# Replacing residues in a nanobody against a tRNA methyltransferase domain

The target is a tRNA (guanine-N(1)-)-methyltransferase C-terminal domain-containing protein from the Cyanobacteriota/Melainabacteria group.

Target sequence: MANVYIALLHHPVYNKHQEVVTTSITGFDLHDIARSAVTFGVKQYYVINPMPAQQEFAKRIFQFWMDGTSLEFNWTRAEAFKLISIQAELENALADIISKEGISPKVIATSAKPRTTISFEALRQEIEQGTKPVLILFGTGWGMTDELLGRADAILPPIEGKGEYNHLSVRSATAIILYKLLGK

Starting nanobody, numbered sequentially along the chain: QVQLVESGGALVQPGGSLRLSCAASGFTVSTSNLRWYRQAPGKEREWVAGIMGYSDRISYEDSVEGRFTISRDDARNTVYLQMNSLKPEDTAVYYCTKPIDKTSPSASDDYWGQGTQVTVSS

Structure prediction before any mutation:
């Protein structure tokens, strides 16, 4: 069974006007994605943001949650937050995975309308049957850049409902995707 | 070579409709981010609408939402801007643009068409 890693990209991503921007780290994403990651056996949850002020903000959130007074609350949250690794660039996360695994991961992008795609079933089979590590990229804002998507080895289908409203938060989309790949 | 050629600009009466076309060459419209900008005389260029290549997400400037529709035809490698309920303040040169997908693309570094004039007047 291959090791699975995830990265949440705050940069490079698009805003509404298709300009490349850096988005802000949120406590909701840190907390909810980390708990989903632990639940499904993800090896590391990378948070990519090159802005020092944003990195420092995330560290203060960690300190607050790790220093809480409730032992039961602290223990479960502490386990989830141990998976979080704040990195300036995606290349730093790739280097960390190579250091841990000895080889480069297969890089999988999410949320794109498919042009080159792998199905959830096919990727699940590769994870269960193989040993090559997998890194799944999640974009914030209006999505990761086209250049970044072009560098991915494969692209997963979007998570969509049957109706016209399809505006899942990234933390919700992440949980659903991890369930489809790593759940029972 | 990337090229974008706008067409369909015309003089129309207030309340009228117009469809702008942007014929693309040198790249595939279906997987590219594409935008419409406009520039009224003496004003800065303003973003009007965009369509994301990989996700197909569509967005509009507030003043045109509900009146303008961006779409694309993959077979013709063309993007459209359907403009309904046109107002005098929609008078501008309309540009089709493709962002350069580098580490820090900007509007000045992007590919731009030559523009097509839309005039809304009685």
């Amino acid at each position: 069974m291959a090791n699975v890693y995830i990265a949440l990209l705050h940069h490079p991503v698009y805003n509404k006007h298709q300009e490349v921007v850096t988005t802000s780290i949120t406590g909701f994403d840190l907390h909810d994605i980390a708990r989903s990651a632990v639940t499904f056996g993800v090896k590391q949850y990378y948070v990519i943001n090159p802005m020092p002020a944003q990195q420092e903000f995330a560290k203060r959130i960690f300190q607050f949650w790790m220093d809480g007074t409730s032992l039961e609350f602290n223990w479960t949250r502490a386990e989830a937050f141990k998976l979080i690794s704040i990195q300036a660039e995606l290349e730093n996360a790739l280097a960390d995975i190579i250091s841990k695994e000895g080889i480069s991961p297969k890089v999988i992008a999410t949320s794109a309308k498919p042009r080159t795609t792998i199905s959830f079933e096919a990727l699940r089979q590769e994870i269960e049957q193989g040993t090559k590590p997998v890194l799944i990229l999640f974009g914030t804002g209006w999505g990761m850049t086209d250049e970044l998507l072009g560098r991915a080895d494969a692209i997963l289908p979007p998570i969509e409902g049957k109706g016209e409203y399809n505006h899942l938060s990234v933390r919700s989309a992440t949980a659903i995707i991890l369930y489809k790949l790593l759940g029972k | 070579q990337v090229q974008l050629v706008e067409s369909g600009g015309a003089l129309v009466q207030p309340g009228g409709s117009l469809r702008l076309s942007c014929a693309a060459s040198g790249f595939t419209v279906s997987t590219s981010n594409l935008r419409w900008y406009r520039q009224a005389p003496g004003k800065e260029r303003e973003w009007v609408a965009g369509i994301m290549g990989y996700s197909d997400r569509i967005s509009y400037e507030d003043s045109v939402e509900g009146r303008f529709t961006i779409s694309r035809d993959d077979a013709r490698n063309t993007v459209y801007l359907q403009m309904n309920s046109l107002k005098p303040e929609d008078t501008a040169v309309y540009y089709c643009t493709k962002p350069i997908d580098k580490t820090s693309p900007s509007a000045s570094d992007d590919y731009w068409g030559q523009g097509t004039q839309v005039t809304v007047s009685s």

All structures and binding outcomes here are a computer model's predictions, not measurements.

## 1. D101Y

Problem: The starting nanobody is our first reference. What happens when D101Y puts an aromatic ring in place of an acid in CDR3?

Solution: The mutant is predicted to bind more weakly and is set aside. D101 hydrogen-bonds to target Y14 and the backbone of target D146 and E147, and packs against T145 to E147. A short carboxylate suits backbone amides, and tyrosine probably cannot imitate it, though the mutant has no reliable pose to inspect.

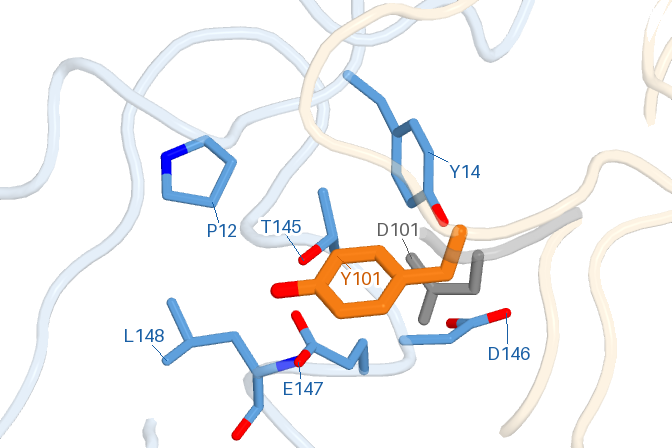
D101Y near target Y14, T145, D146 and E147, with the old side chain gray, the new one orange and target residues blue. In every panel, a dashed line is a polar contact in that particular model; some don't hold up in repeat predictions, and the text doesn't count them.

## 2. L34T

Problem: How does CDR1 respond to the smaller, more polar side chain of L34T?

Solution: The modelled interaction gets weaker, so leucine stays. L34 bonds to target Q18 through its backbone, which threonine could also do, yet the mutant cannot be placed with confidence. Leucine may matter indirectly, by supporting the loop from within the nanobody.

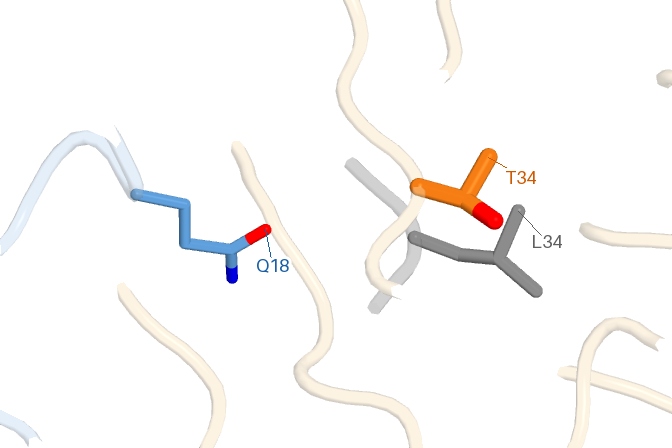
L34T beside target Q18.

## 3. N33Y

Problem: Next door in CDR1, what does the larger side chain of N33Y do?

Solution: It is expected to reduce affinity sharply and is dropped. N33 rests against target Y14 and Q18, whereas the mutant finds no convincing binding arrangement. The space beside those residues may be too tight for a ring.

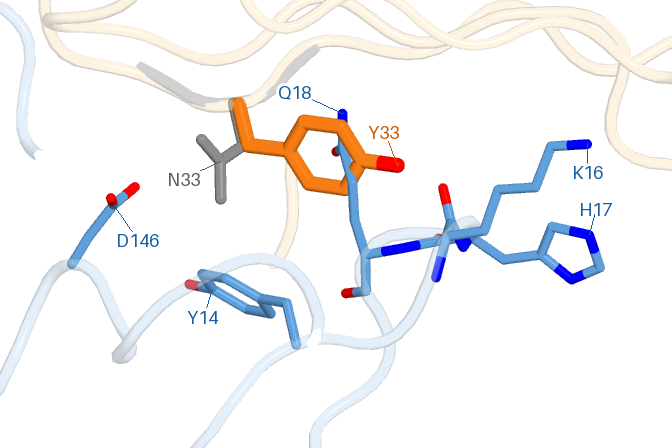
N33Y with target Y14, Q18 and D146.

## 4. D101P

Problem: Back in CDR3, what follows from stiffening the loop with D101P?

Solution: This mutant ranks lower, and the reference stands. Its contacts are uncertain, but proline's side chain cannot reproduce the aspartate's hydrogen bonds to target Y14, D146 and E147. Two very different replacements both do worse, suggesting that the small hydrogen-bond acceptor itself matters.

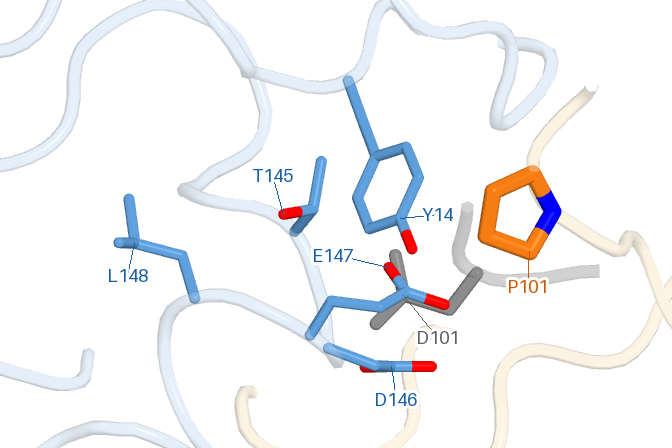
D101P near target Y14, D146 and E147.

## 5. Y54L

Problem: Y54L exchanges an aromatic side chain in CDR2 for an aliphatic one. Which way does the prediction move?

Solution: Y54L is predicted to impair binding and is not kept. Y54 lies against target A112, R115, D146 and L149, and shares a backbone hydrogen bond with K113. No dependable pose emerges with leucine, which may cover this partly charged surface less well than a flat ring with a polar tip.

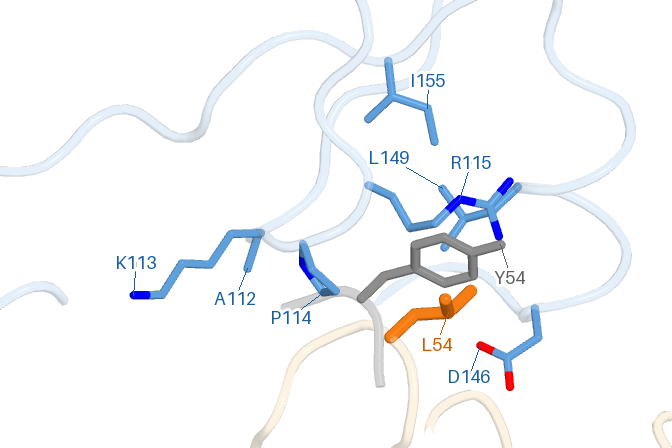
Y54L among target A112, K113, R115, D146 and L149.

## 6. S55D

Problem: What comes of adding a negative charge to CDR2 with S55D?

Solution: The mutant is predicted to bind more tightly and becomes the reference. S55 only grazes target S111, while D55 packs against target K113. An acid plausibly suits this loop, where K113 and R115 supply positive charge.

Other contacts shift too. Binder Y54 gains target K113 and loses L149, binder R57 bonds to the backbone of target W142, and binder T103 reaches target P12. The bond from binder L34 to target Q18 disappears.

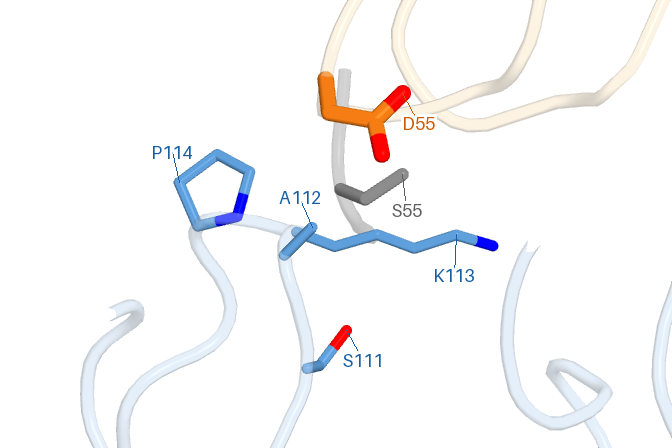
S55D beside target S111, A112 and K113.

## 7. Y54L with D55 present

Problem: With an acid now next to it in CDR2, how does Y54L fare?

Solution: It ranks far below the new reference, so tyrosine remains. Y54 now lies against target K113 and R115, and leucine again leaves the complex ill-defined. An aromatic face is probably the better partner for these long, positively charged side chains.

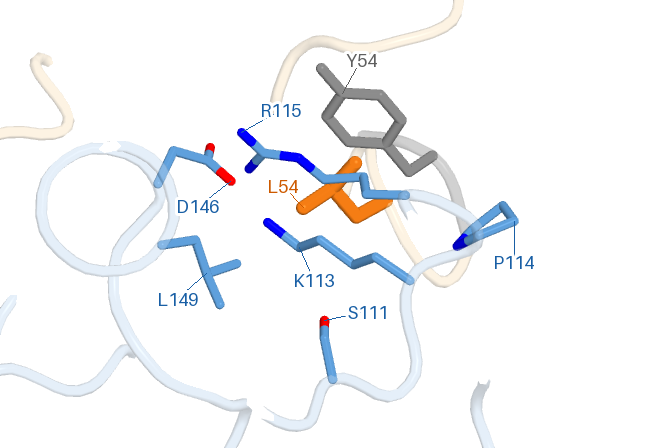
Y54L with target K113, P114 and R115.

## 8. P99L

Problem: P99L frees the CDR3 backbone and adds hydrophobic bulk. What is the effect?

Solution: The modelled interaction gets much weaker, and proline is retained. P99 makes only glancing contact with target Q18, and the mutant has no trustworthy pose, so contacts do not explain the loss. Proline may help hold CDR3 in shape.

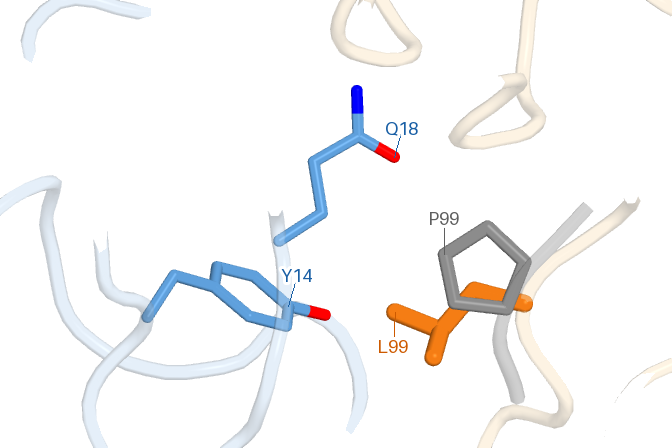
P99L near target Y14 and Q18.

## 9. R35L

Problem: What if R35L turns a charged CDR1 residue into a hydrophobic one?

Solution: Predicted binding is greatly impaired, and the mutant is discarded. R35 hydrogen-bonds to the backbone of target H17 and leans on target Q18. Where the mutant would sit is unclear, but leucine lacks both arginine's reach and its side-chain donors, a likely cause of the loss.

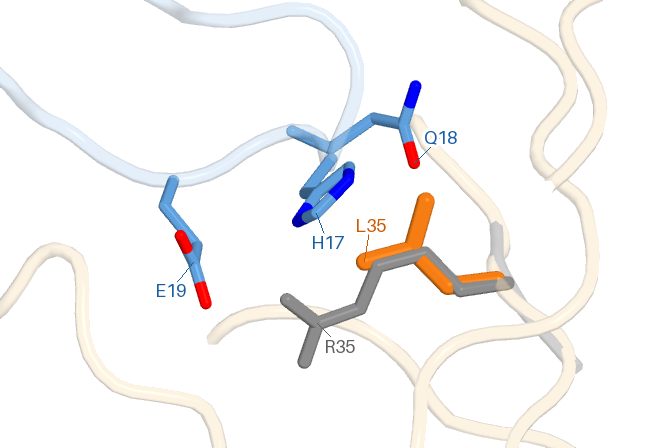
R35L with target H17, Q18 and E19.

## 10. Y54F

Problem: Y54F keeps the CDR2 ring and removes only its hydroxyl. How does it compare?

Solution: It is expected to reduce affinity, so the reference is unchanged. Y54 contacts target K113 and R115, whereas F54 contacts P114 and R115. The loss is smaller than with leucine in the same reference, which suggests that ring and hydroxyl both contribute.

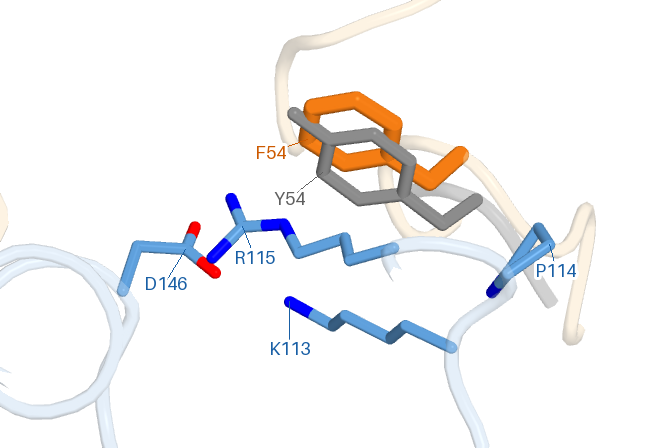
Y54F beside target K113, P114 and R115.

## 11. N33T

Problem: N33T swaps a CDR1 amide for a branched side chain bearing a hydroxyl. What would you expect?

Solution: The mutant is predicted to bind far more tightly, making S55D+N33T the reference. In the previous reference, N33 packs only against target Q18. T33 touches both Y14 and Q18, and hydrogen-bonds to target D146 through both backbone and side chain. Together with N33Y, this suggests a site suited to a compact residue with a well-placed hydroxyl.

The change spreads. The backbones of binder S30 and G53 bond to target R115, and binder R35 gains a bond to the backbone of target Q18. Binder M52 leaves target Q18, and binder Y54 leaves target K113 and R115. Some of the gain may come from this resettling.

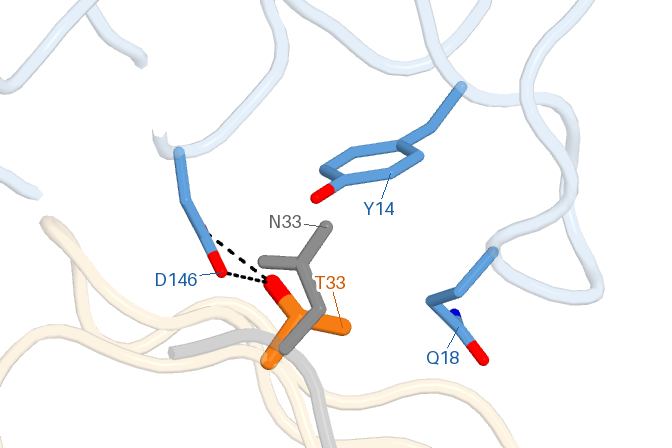
N33T with target Y14, Q18 and D146.

## 12. D56G

Problem: What happens when D56G removes an acidic side chain from CDR2?

Solution: Predicted binding is about the same, and the reference stays. D56 forms a salt bridge with target R115 and a backbone bond with target K113, while G56 holds no consistent contact. Binder G53 and D55 also lose hydrogen bonds to the target. Binder Y54 returns to target R115, however, which may compensate.

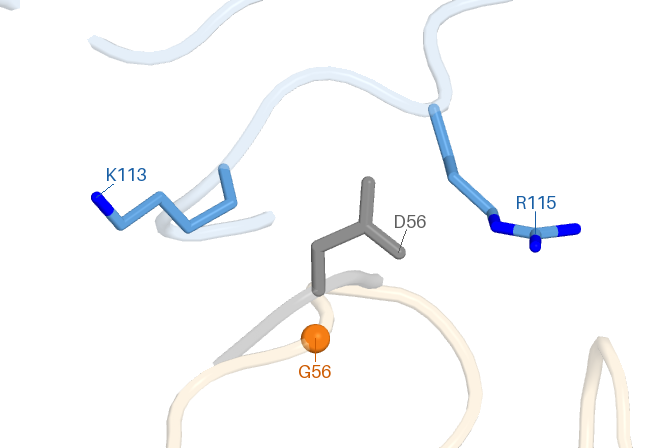
D56G near target K113 and R115.

## 13. I100L

Problem: I100L moves the branch point of a CDR3 side chain. Does the prediction shift?

Solution: The mutant ranks about level with the reference and is not adopted. Either residue merely brushes target V20, so the isomer probably matters little. A new bond from binder T103 to the backbone of V20 brings no clear benefit.

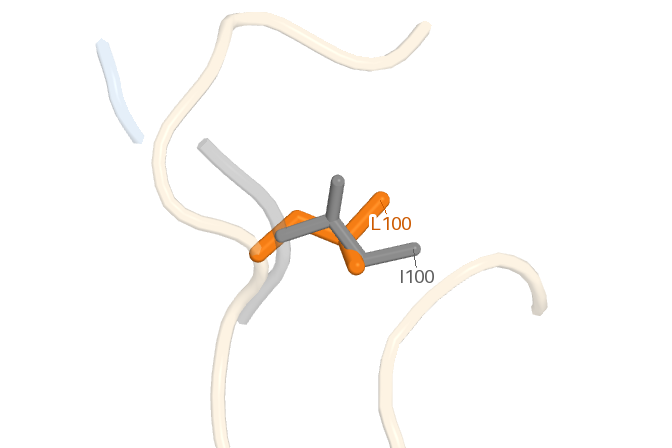
I100L, with no target residue near enough to be drawn.

## 14. P99L with T33 present

Problem: How does P99L in CDR3 behave now that the reference carries T33?

Solution: It is predicted to bind more weakly and is again left out. P99 only skims target Y14 and Q18. L99 packs against Y14 while binder T33 loses its own contact there, so leucine may disturb a more useful interaction, or alter the loop's shape. A new backbone bond from binder G53 to target D146 does not make up the difference.

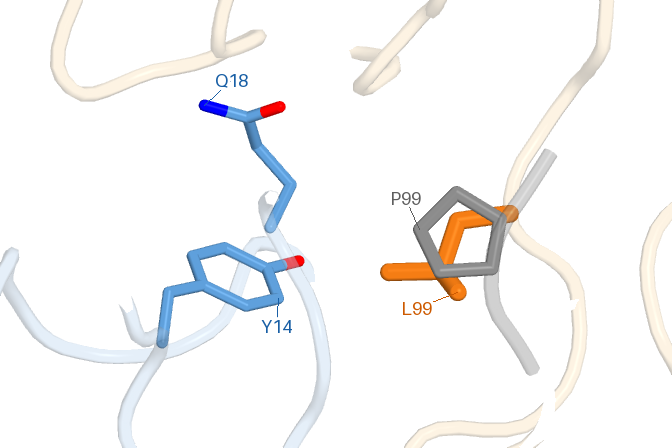
P99L beside target Y14 and Q18.

## 15. S30Q

Problem: What does a longer polar side chain in CDR1, S30Q, bring?

Solution: Expected affinity hardly changes, so serine stays. Both residues bond to target R115 through their backbone, which probably explains why the side chain makes little difference.

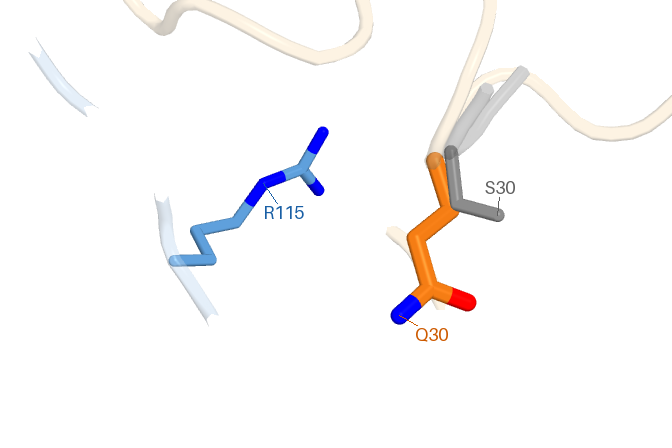
S30Q near target R115.

## 16. R57L

Problem: R57L shortens a CDR2 side chain and removes its charge. Where does it rank?

Solution: It ranks about the same and is not carried forward. R57 lies against target A112, K113 and W142 and bonds to the backbone of W142, whereas L57 keeps only A112. The contacts do not explain this tolerance, though removing a positive charge near target K113 might offset their loss.

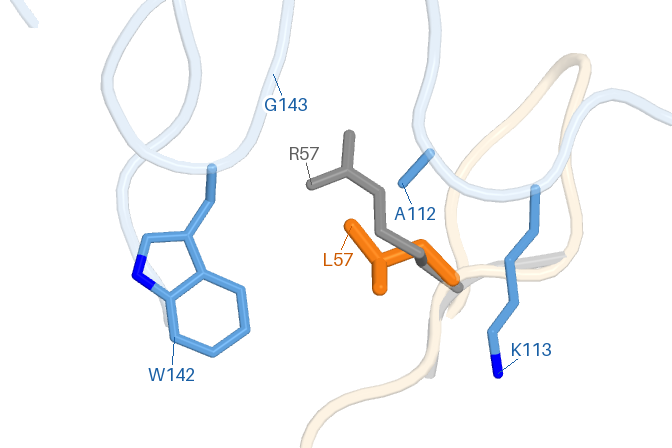
R57L with target A112, K113 and W142.

## What the target wants from a binder

The best design is S55D+N33T. It ranks far higher than the start, and its interface is predicted with moderate confidence.

Final sequence: QVQLVESGGALVQPGGSLRLSCAASGFTVSTSTLRWYRQAPGKEREWVAGIMGYDDRISYEDSVEGRFTISRDDARNTVYLQMNSLKPEDTAVYYCTKPIDKTSPSASDDYWGQGTQVTVSS

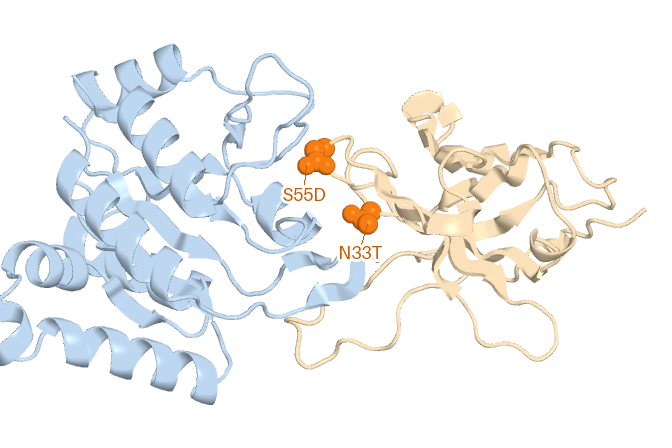
The whole final complex, with the target pale blue, the binder pale orange and the side chains changed by S55D+N33T as orange spheres.

The predictions favor precise polar contacts around target Y14, H17, Q18 and D146. Binder position 33 does best with a compact, hydroxyl-bearing threonine, and position 35 with an arginine that reaches the target's backbone. Binder W47, S59 and D62 engage nearby target K16, although their importance is untested.

In CDR2, the predictions favor an acid at 55, beside target K113, and tyrosine at 54, which finally rests against target D146, L149 and G150. In CDR3 they favor proline at 99 and aspartate at 101. The evidence for 54 and 101 predates N33T, and D101 ends up close to the like charge of target E147, so those preferences are less certain in the final pose.

Positions 30, 56, 57 and 100 tolerate the replacements tried, even when a salt bridge is lost. The changes to avoid, by these predictions, are a bulky ring at 33, threonine at 34, leucine at 35 or 99, loss of the ring or hydroxyl at 54, and tyrosine or proline at 101.